# An antibody Fv against a Methanolobus vulcani Hpt domain

The starting design is an antibody Fv that sits on a mostly helical face of an Hpt domain-containing protein from Methanolobus vulcani. Nothing here is measured in the lab: structures are predicted, and each effect is judged from the computed interface.

Target: MLMQTEKTENSSLTADQTHTEPLIFDREALFRQTQNNVNLVQKLIVIYQEEMSKSLNELRTYVQIKDYDKISSCAHNVKGASANMGCMALSCTAAKMQEAAIKCQYDTTFNTLSEMEMQYDILLNYIGEI

Starting design: VH: EVQLVESGGGLVQPGGSLRLSCAASEFTIGNFGMSWVRQAPGKGLEWVSVIFKRGSTAYADSVKGRFTISRDNSKNTLYLQMNSLRAEDTGVYYCARWDLSPLDYWGQGTLVTVSS VL: DIQMTQSPSSLSASVGDRVTITCQASQDIQNLLNWYQQKPGKAPKLLIFDATKLQTGVPSRFSASGSGTDFTFTISSLQPEDIATYYCHQVFKLPLTFGQGTRLEIK

Here is the predicted structure of the unmutated complex.
């Protein structure tokens, strides 16, 4: 909640895109998509956490063995699931992972996985409050 | 209470190697990320490396290719293998726990001195 | 890499004074900033996380505010045990980076 108000406070000073970084968690979008149904949101969060934990474990393995087809497929699923949950930073990073896998760029897939791990840990702080 | 105890520091010549250990108690390191942070004498803090709970790693550019972070969950111990050491690697090395708020608990550090 | 700039680099204050330290990030880091206290010869200790939240056990004279790129750390009434170097630290993106530190002394 506090993070989303930051964007508004800075807009009057410059024409620059001061909030171009994707949100870790867009709470408003998720609640809007679920028509403010708190019980549904909480269930979706549990499901998303289970799927993300599984996906991050799988991605670690696929990056280690350089299985770019499976990296791409797994990253595609993470991108979609994260966008649906308002987790735009993870969705954008998963898109970067997918693109790197298509190009067979090992170093990029390795570094991007660490970005996803960090973003997911940050995300857990936000959704733990719901 | 969470405790982290570093060891393995010492005096080493440039080009040499050291392995640092960080023993953890009162929590299971496999359930968290763990990080190394260093501090040159009289200087500020510099993040060195992290290992996430799923095993993914990341390194500062200044140590990539020379340092390796690892852990042994059966010994509840974090390691930093430091190879090709340089004078600028001199400093106190802290291990720190990477929880949801990164670097929430720190050890007391171990001194590494790289000198001819 | 995200650069963190602290001001001032050092300051001296009397017991009971209000002390303010600022930290500026080179890009928007939302609220993902921590404040650490490091007493001489000791490891850093987390005081403030998520820009404004006090860590458990931290006295209420410590507070912090800010978001985006500009952050402020305040000690409302300085105590003798607050002699330390204080660091801001962004936890938004790897590599993690720290401010250069602010050395606080008692007059």

Numbering is sequential along each chain, not by an antibody scheme. Binder residues are marked heavy or light; unmarked residues belong to the target.

Heavy F52, heavy W98, light L94 and light L96 gather around the target's M118. Heavy R54 forms a salt bridge with E117, while heavy L100 rests against L124 and N125. Light L32 meets I122, light F92 lies against the loop residue E21, and light K53 pairs with E129. Each mutant is compared with its parent, the best design so far.

## 1. Heavy K53R

Heavy K53R is disfavored by the calculation. The CDR-H2 lysine has no persistent contact, whereas arginine forms a salt bridge with D121. Heavy W98 loses its hydrogen bond to that same aspartate, so the new pairing may come at the old one's expense.

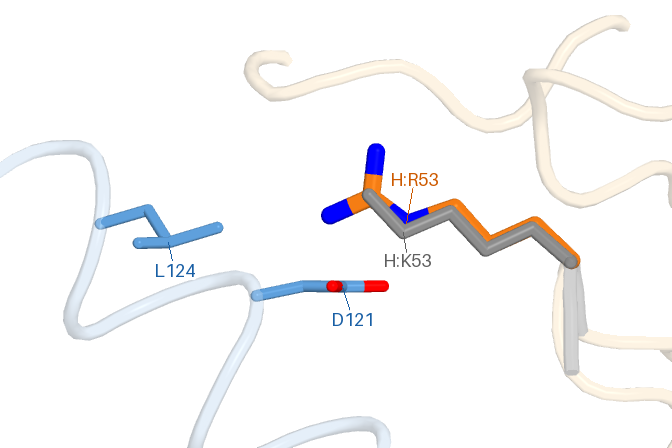
Heavy K53R near D121 and L124, with the old side chain gray, the new one orange and target residues blue. Here and below, any dashes link polar atoms that lie close in one sampled model; some don't hold up in repeat predictions, and the text doesn't count them.

## 2. Heavy G55H, heavy S56T, light K53L

Together, heavy G55H, heavy S56T and light K53L are predicted to impair binding severely. In the parent, heavy G55 grazes R60, heavy S56 contacts L113 and light K53 pairs with E129. Crowding in CDR-H2 or the lost charge could be responsible, but the mutant cannot be placed reliably.

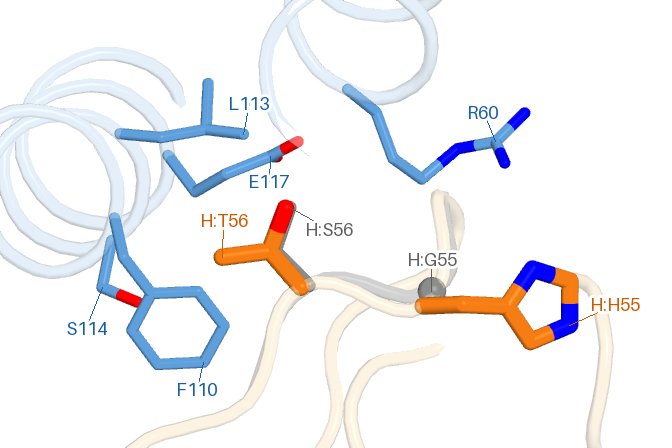
Heavy S56T and G55H, overlaid on the parent's pose near R60, L113 and E117.

## 3. Light K93M

Light K93M is predicted to be strongly deleterious. The CDR-L3 lysine only brushes E21 and M118, yet the mutant has no dependable pose. These contacts do not explain so large an effect, though positive charge near E21 may matter.

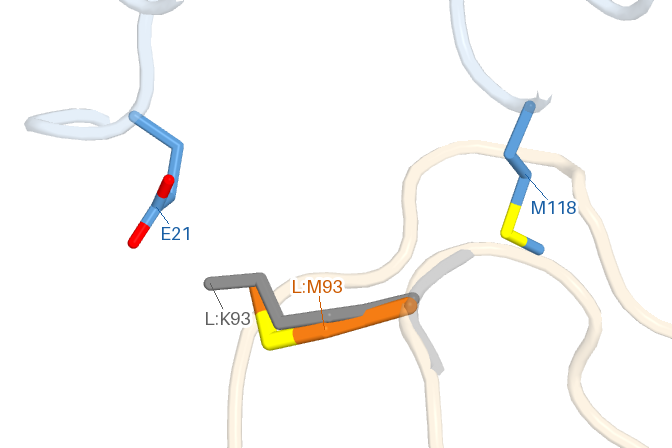
Light K93M, overlaid on the parent's pose beside E21 and M118.

## 4. Heavy F52L, heavy R54Q, light K93R

With heavy F52L, heavy R54Q and light K93R, the modelled interaction gets much weaker. The heavy edits remove an aromatic ring from S114, E117 and M118, along with the charge that pairs with E117; the light edit conserves charge. Placement becomes uncertain, and no single edit can be blamed.

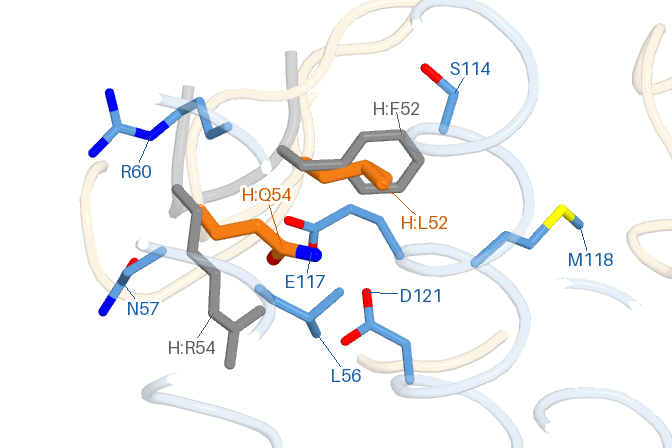
Heavy R54Q and F52L, overlaid on the parent's pose near R60, E117 and M118.

## 5. Heavy R54N

Heavy R54N alone is strongly disfavored by the calculation. Arginine lies along L56, N57 and Y120, pairs with E117 and makes a backbone hydrogen bond to R60. Asparagine yields no trustworthy pose, probably because it lacks both the reach and the charge.

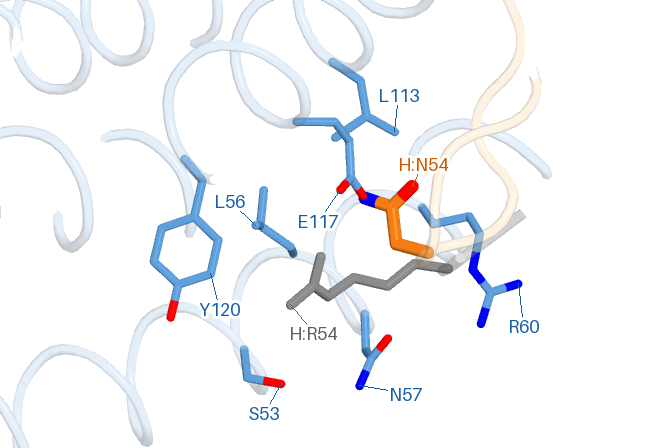
Heavy R54N, overlaid on the parent's pose among L56, N57, E117 and Y120.

## 6. Light N31S

Light N31S is predicted to improve binding and is carried forward. Serine keeps the hydrogen bond to Y126, and neighboring light Q30 gains one to the I24 backbone, although heavy W98 loses its bond to D121. The shorter side chain may let CDR-L1 settle closer to the target's loop.

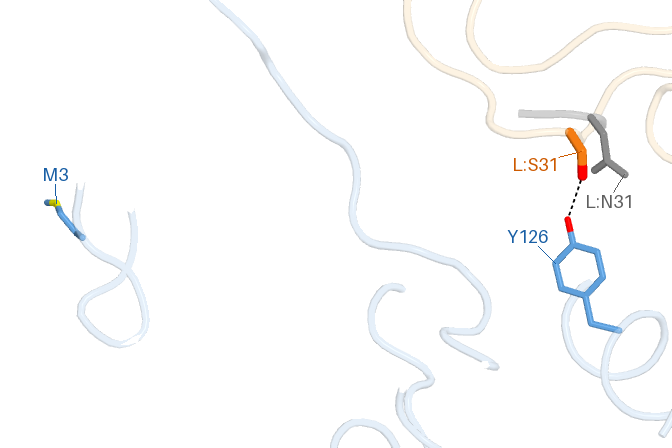
Light N31S beside Y126 and M3.

## 7. Heavy F52R, heavy T57A, light K53N

The calculation strongly disfavors heavy F52R, heavy T57A and light K53N together. The new arginine pairs with D121 but gives up the ring's contacts with S114 and M118. Also gone are heavy T57's backbone hydrogen bond to S114, the E129 salt bridge, and heavy R54's hold on L56, N57 and R60. The new ion pair apparently cannot repay such widespread losses.

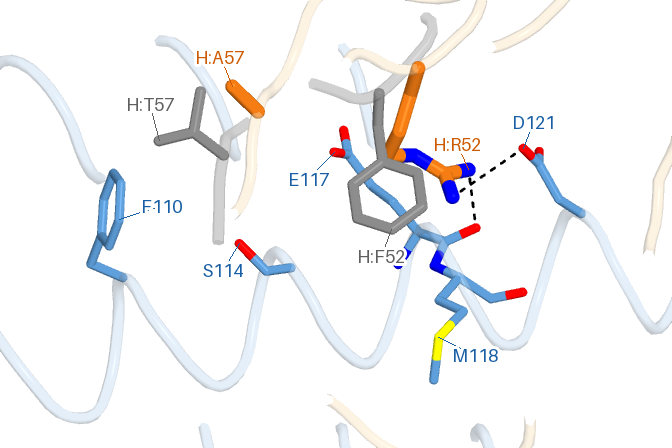
Heavy F52R and T57A near S114, E117, M118 and D121.

## 8. Heavy R54Y, heavy S56D, light F92W

Combining heavy R54Y, heavy S56D and light F92W is predicted to be highly deleterious. The edits remove E117's salt-bridge partner, put an acid near that glutamate and enlarge the ring beside E21. Charge repulsion is plausible, but there is no credible pose to confirm it.

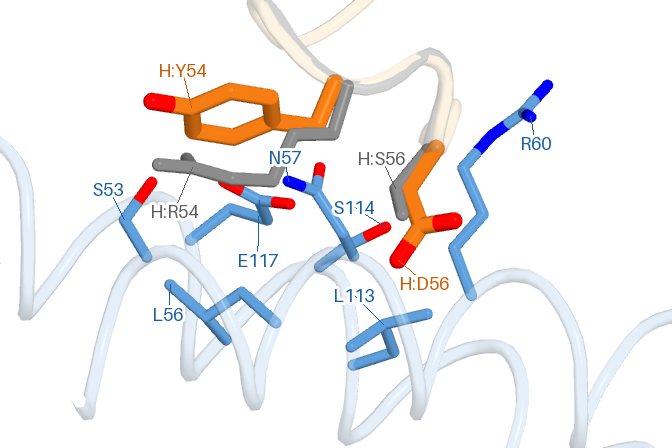
Heavy R54Y and S56D, overlaid on the parent's pose near N57, R60 and E117.

## 9. Heavy R54L

Heavy R54L weakens the modelled interaction. Leucine cannot reproduce arginine's hydrogen bonds to the target's S53 and N57 or its salt bridge with E117. The Fv adopts a different pose, with the leucine against Y120, D121 and L124, suggesting that arginine helps set the orientation.

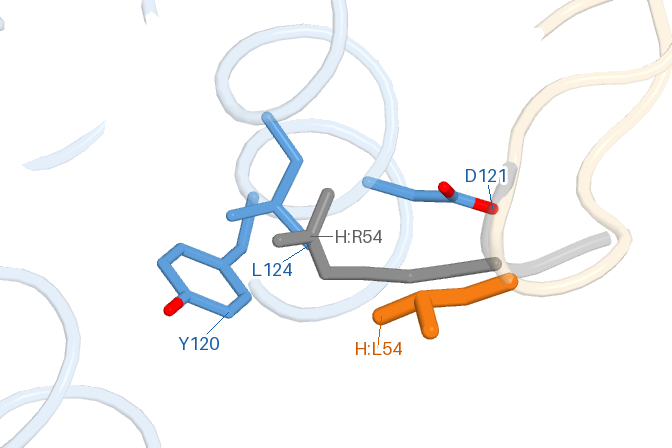
Heavy R54L near Y120, D121 and L124, with the parent overlaid on the mutant's pose.

## 10. Heavy L100D

Heavy L100D is predicted to impair binding greatly. The CDR-H3 leucine's packing against L124 and N125 gives way to a carboxylate close to E129. Repulsion between the acids is a likely cause.

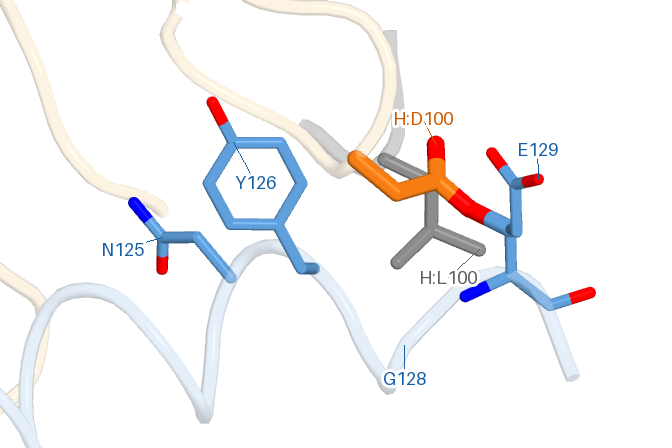
Heavy L100D near N125 and E129, with the parent overlaid on the mutant's pose.

## 11. Heavy L100I, light D50S, light F92Y

The mutant carrying heavy L100I, light D50S and light F92Y is disfavored by the calculation. Isoleucine keeps N125 but loses L124, and light positions 50 and 31 both lose hydrogen bonds to Y126. New bonds from light Y92 to E21 and heavy S56 to E117 seem insufficient to compensate.

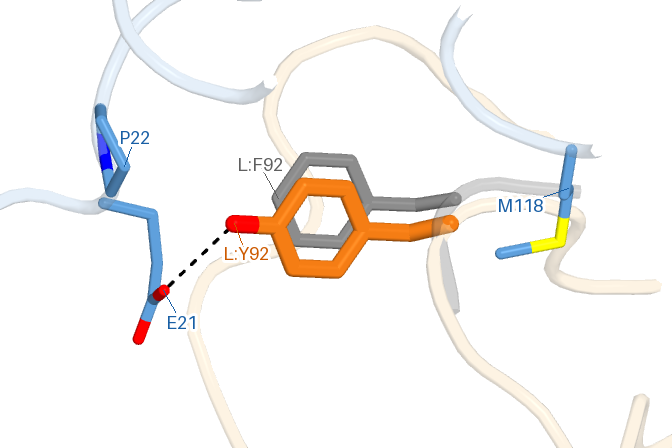
Light F92Y beside E21, P22 and M118.

## 12. Heavy L100N, light S31V, light L32Y

The modelled interaction gets far weaker with heavy L100N, light S31V and light L32Y. In a changed pose, asparagine bonds to the backbone at N125 and G128, while valine cannot keep serine's bond to Y126. Tyrosine trades leucine's packing against I24 and I122 for contact with Y126 and a bond to the F25 backbone. The individual effects cannot be separated.

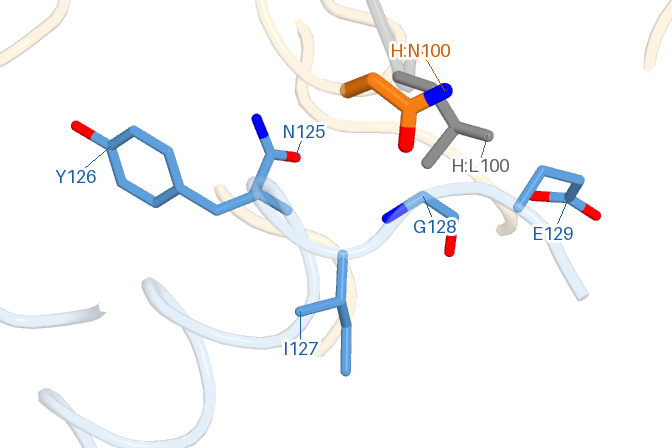
Heavy L100N near N125 and G128, with the parent overlaid on the mutant's pose.

## 13. Heavy K53R, light F92H, light L96V

Heavy K53R, light F92H and light L96V are predicted to be beneficial together, and all pass into the parent. Histidine stays against E21 and valine against M118, while the arginine finds no lasting partner. Elsewhere, heavy L100 gains contact with D121 and light D28 with E21. Heavy K53R alone is disfavored in the starting design, so its companions or the changed background may account for the gain.

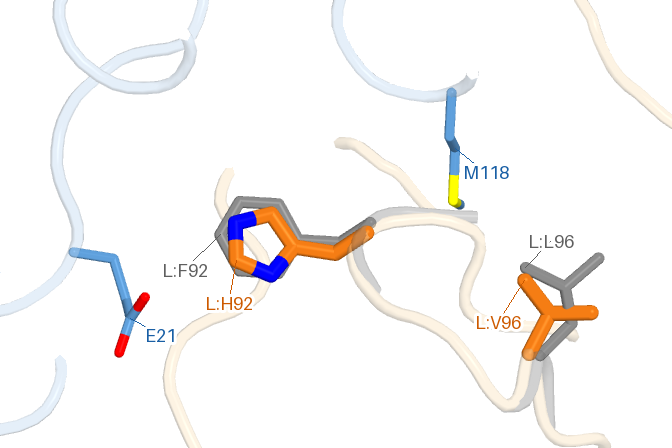
Light F92H and L96V beside E21 and M118.

## 14. Light V91W

Light V91W is heavily disfavored by the calculation. Valine sits at the fringe of M118 and I122, and tryptophan leaves the Fv without a reliable placement. There is probably too little room for an indole ring.

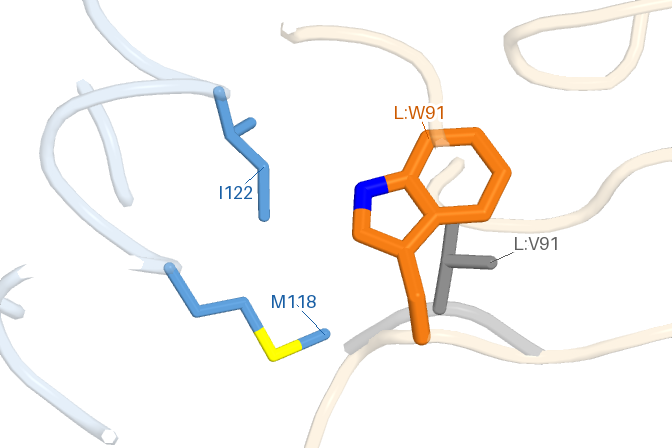
Light V91W, overlaid on the parent's pose beside M118 and I122.

## 15. Heavy L100G

With heavy L100G, the modelled interaction gets stronger, and this mutant becomes the parent. Leucine presses against D121, L124 and N125, whereas glycine only skims D121, I122 and N125. Light S31 and light D50 also lose their hydrogen bonds to Y126. These losses do not explain the gain; glycine may let CDR-H3 relax without adding charge near E129.

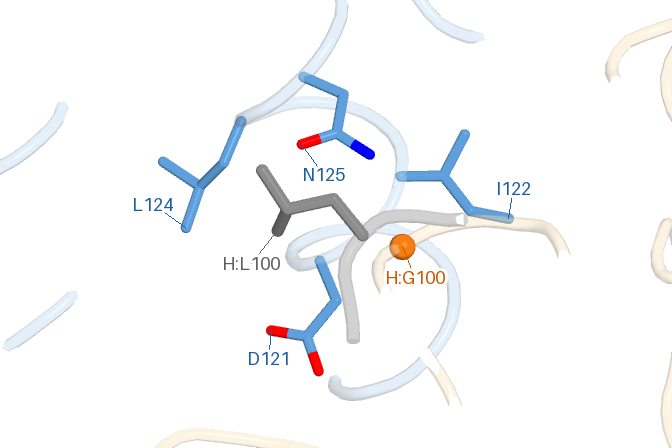
Heavy L100G near D121, I122, L124 and N125.

## 16. Light Q30L

Light Q30L is predicted to be neutral, so the parent stays. Glutamine's hydrogen bonds to the E21 and P22 backbone give way to packing against H19 and E21, with the L23 contact retained. Light D28 gains a hydrogen bond to H19, and the exchanges appear to balance.

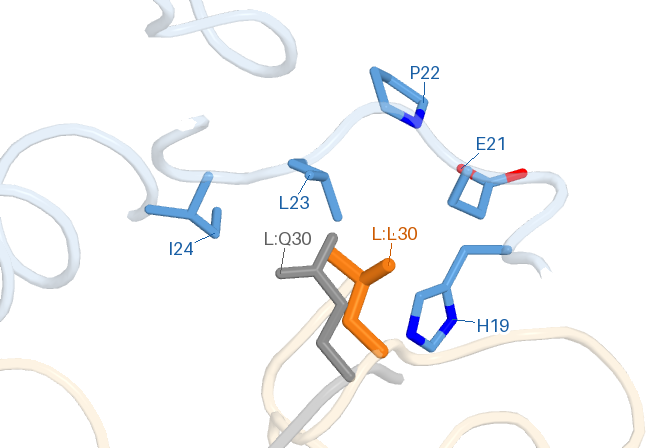
Light Q30L beside H19, E21, P22 and L23.

## The best design and what this target wants

The best design is mutant 15, which the calculation strongly favors over the start. It carries heavy K53R and L100G with light N31S, F92H and L96V. Its confidently predicted interface includes salt bridges from heavy R53 to D121 and light K93 to E21.

Final design: VH: EVQLVESGGGLVQPGGSLRLSCAASEFTIGNFGMSWVRQAPGKGLEWVSVIFRRGSTAYADSVKGRFTISRDNSKNTLYLQMNSLRAEDTGVYYCARWDGSPLDYWGQGTLVTVSS VL: DIQMTQSPSSLSASVGDRVTITCQASQDIQSLLNWYQQKPGKAPKLLIFDATKLQTGVPSRFSASGSGTDFTFTISSLQPEDIATYYCHQVHKLPVTFGQGTRLEIK

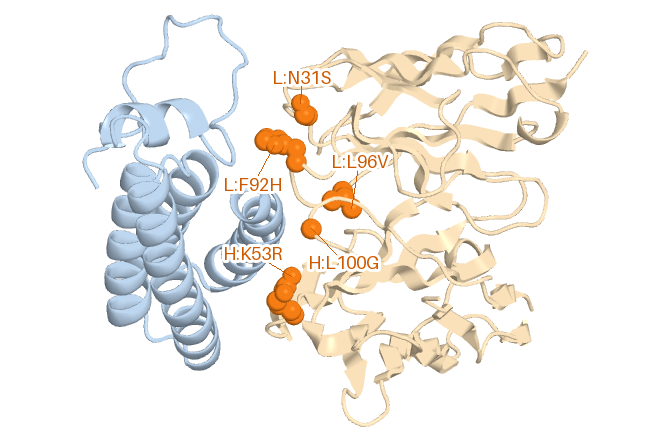
The whole final complex, with the target pale blue, the binder pale orange and side chains that differ from the start as orange spheres.

The predictions favor a hydrophobic center, with heavy F52, heavy W98 and light L94 around M118, and light L32 against I24 and I122. Around it, they favor positive side chains facing the target's acids. Single edits support this best for heavy R54, at E117, and light K93, near E21; light K53, at E129, is changed only in combinations. Along the target's loop, light D28, light Q30 and light H92 supply contacts, though leucine does about as well at light 30.

Small residues are favored at two sites: serine at light 31 and glycine at heavy 100. The predictions argue against replacing heavy R54, adding bulk at light 91 or putting an acid at heavy 100. A new hydrogen bond or salt bridge does not ensure better predicted binding, so weigh each against the contacts it displaces.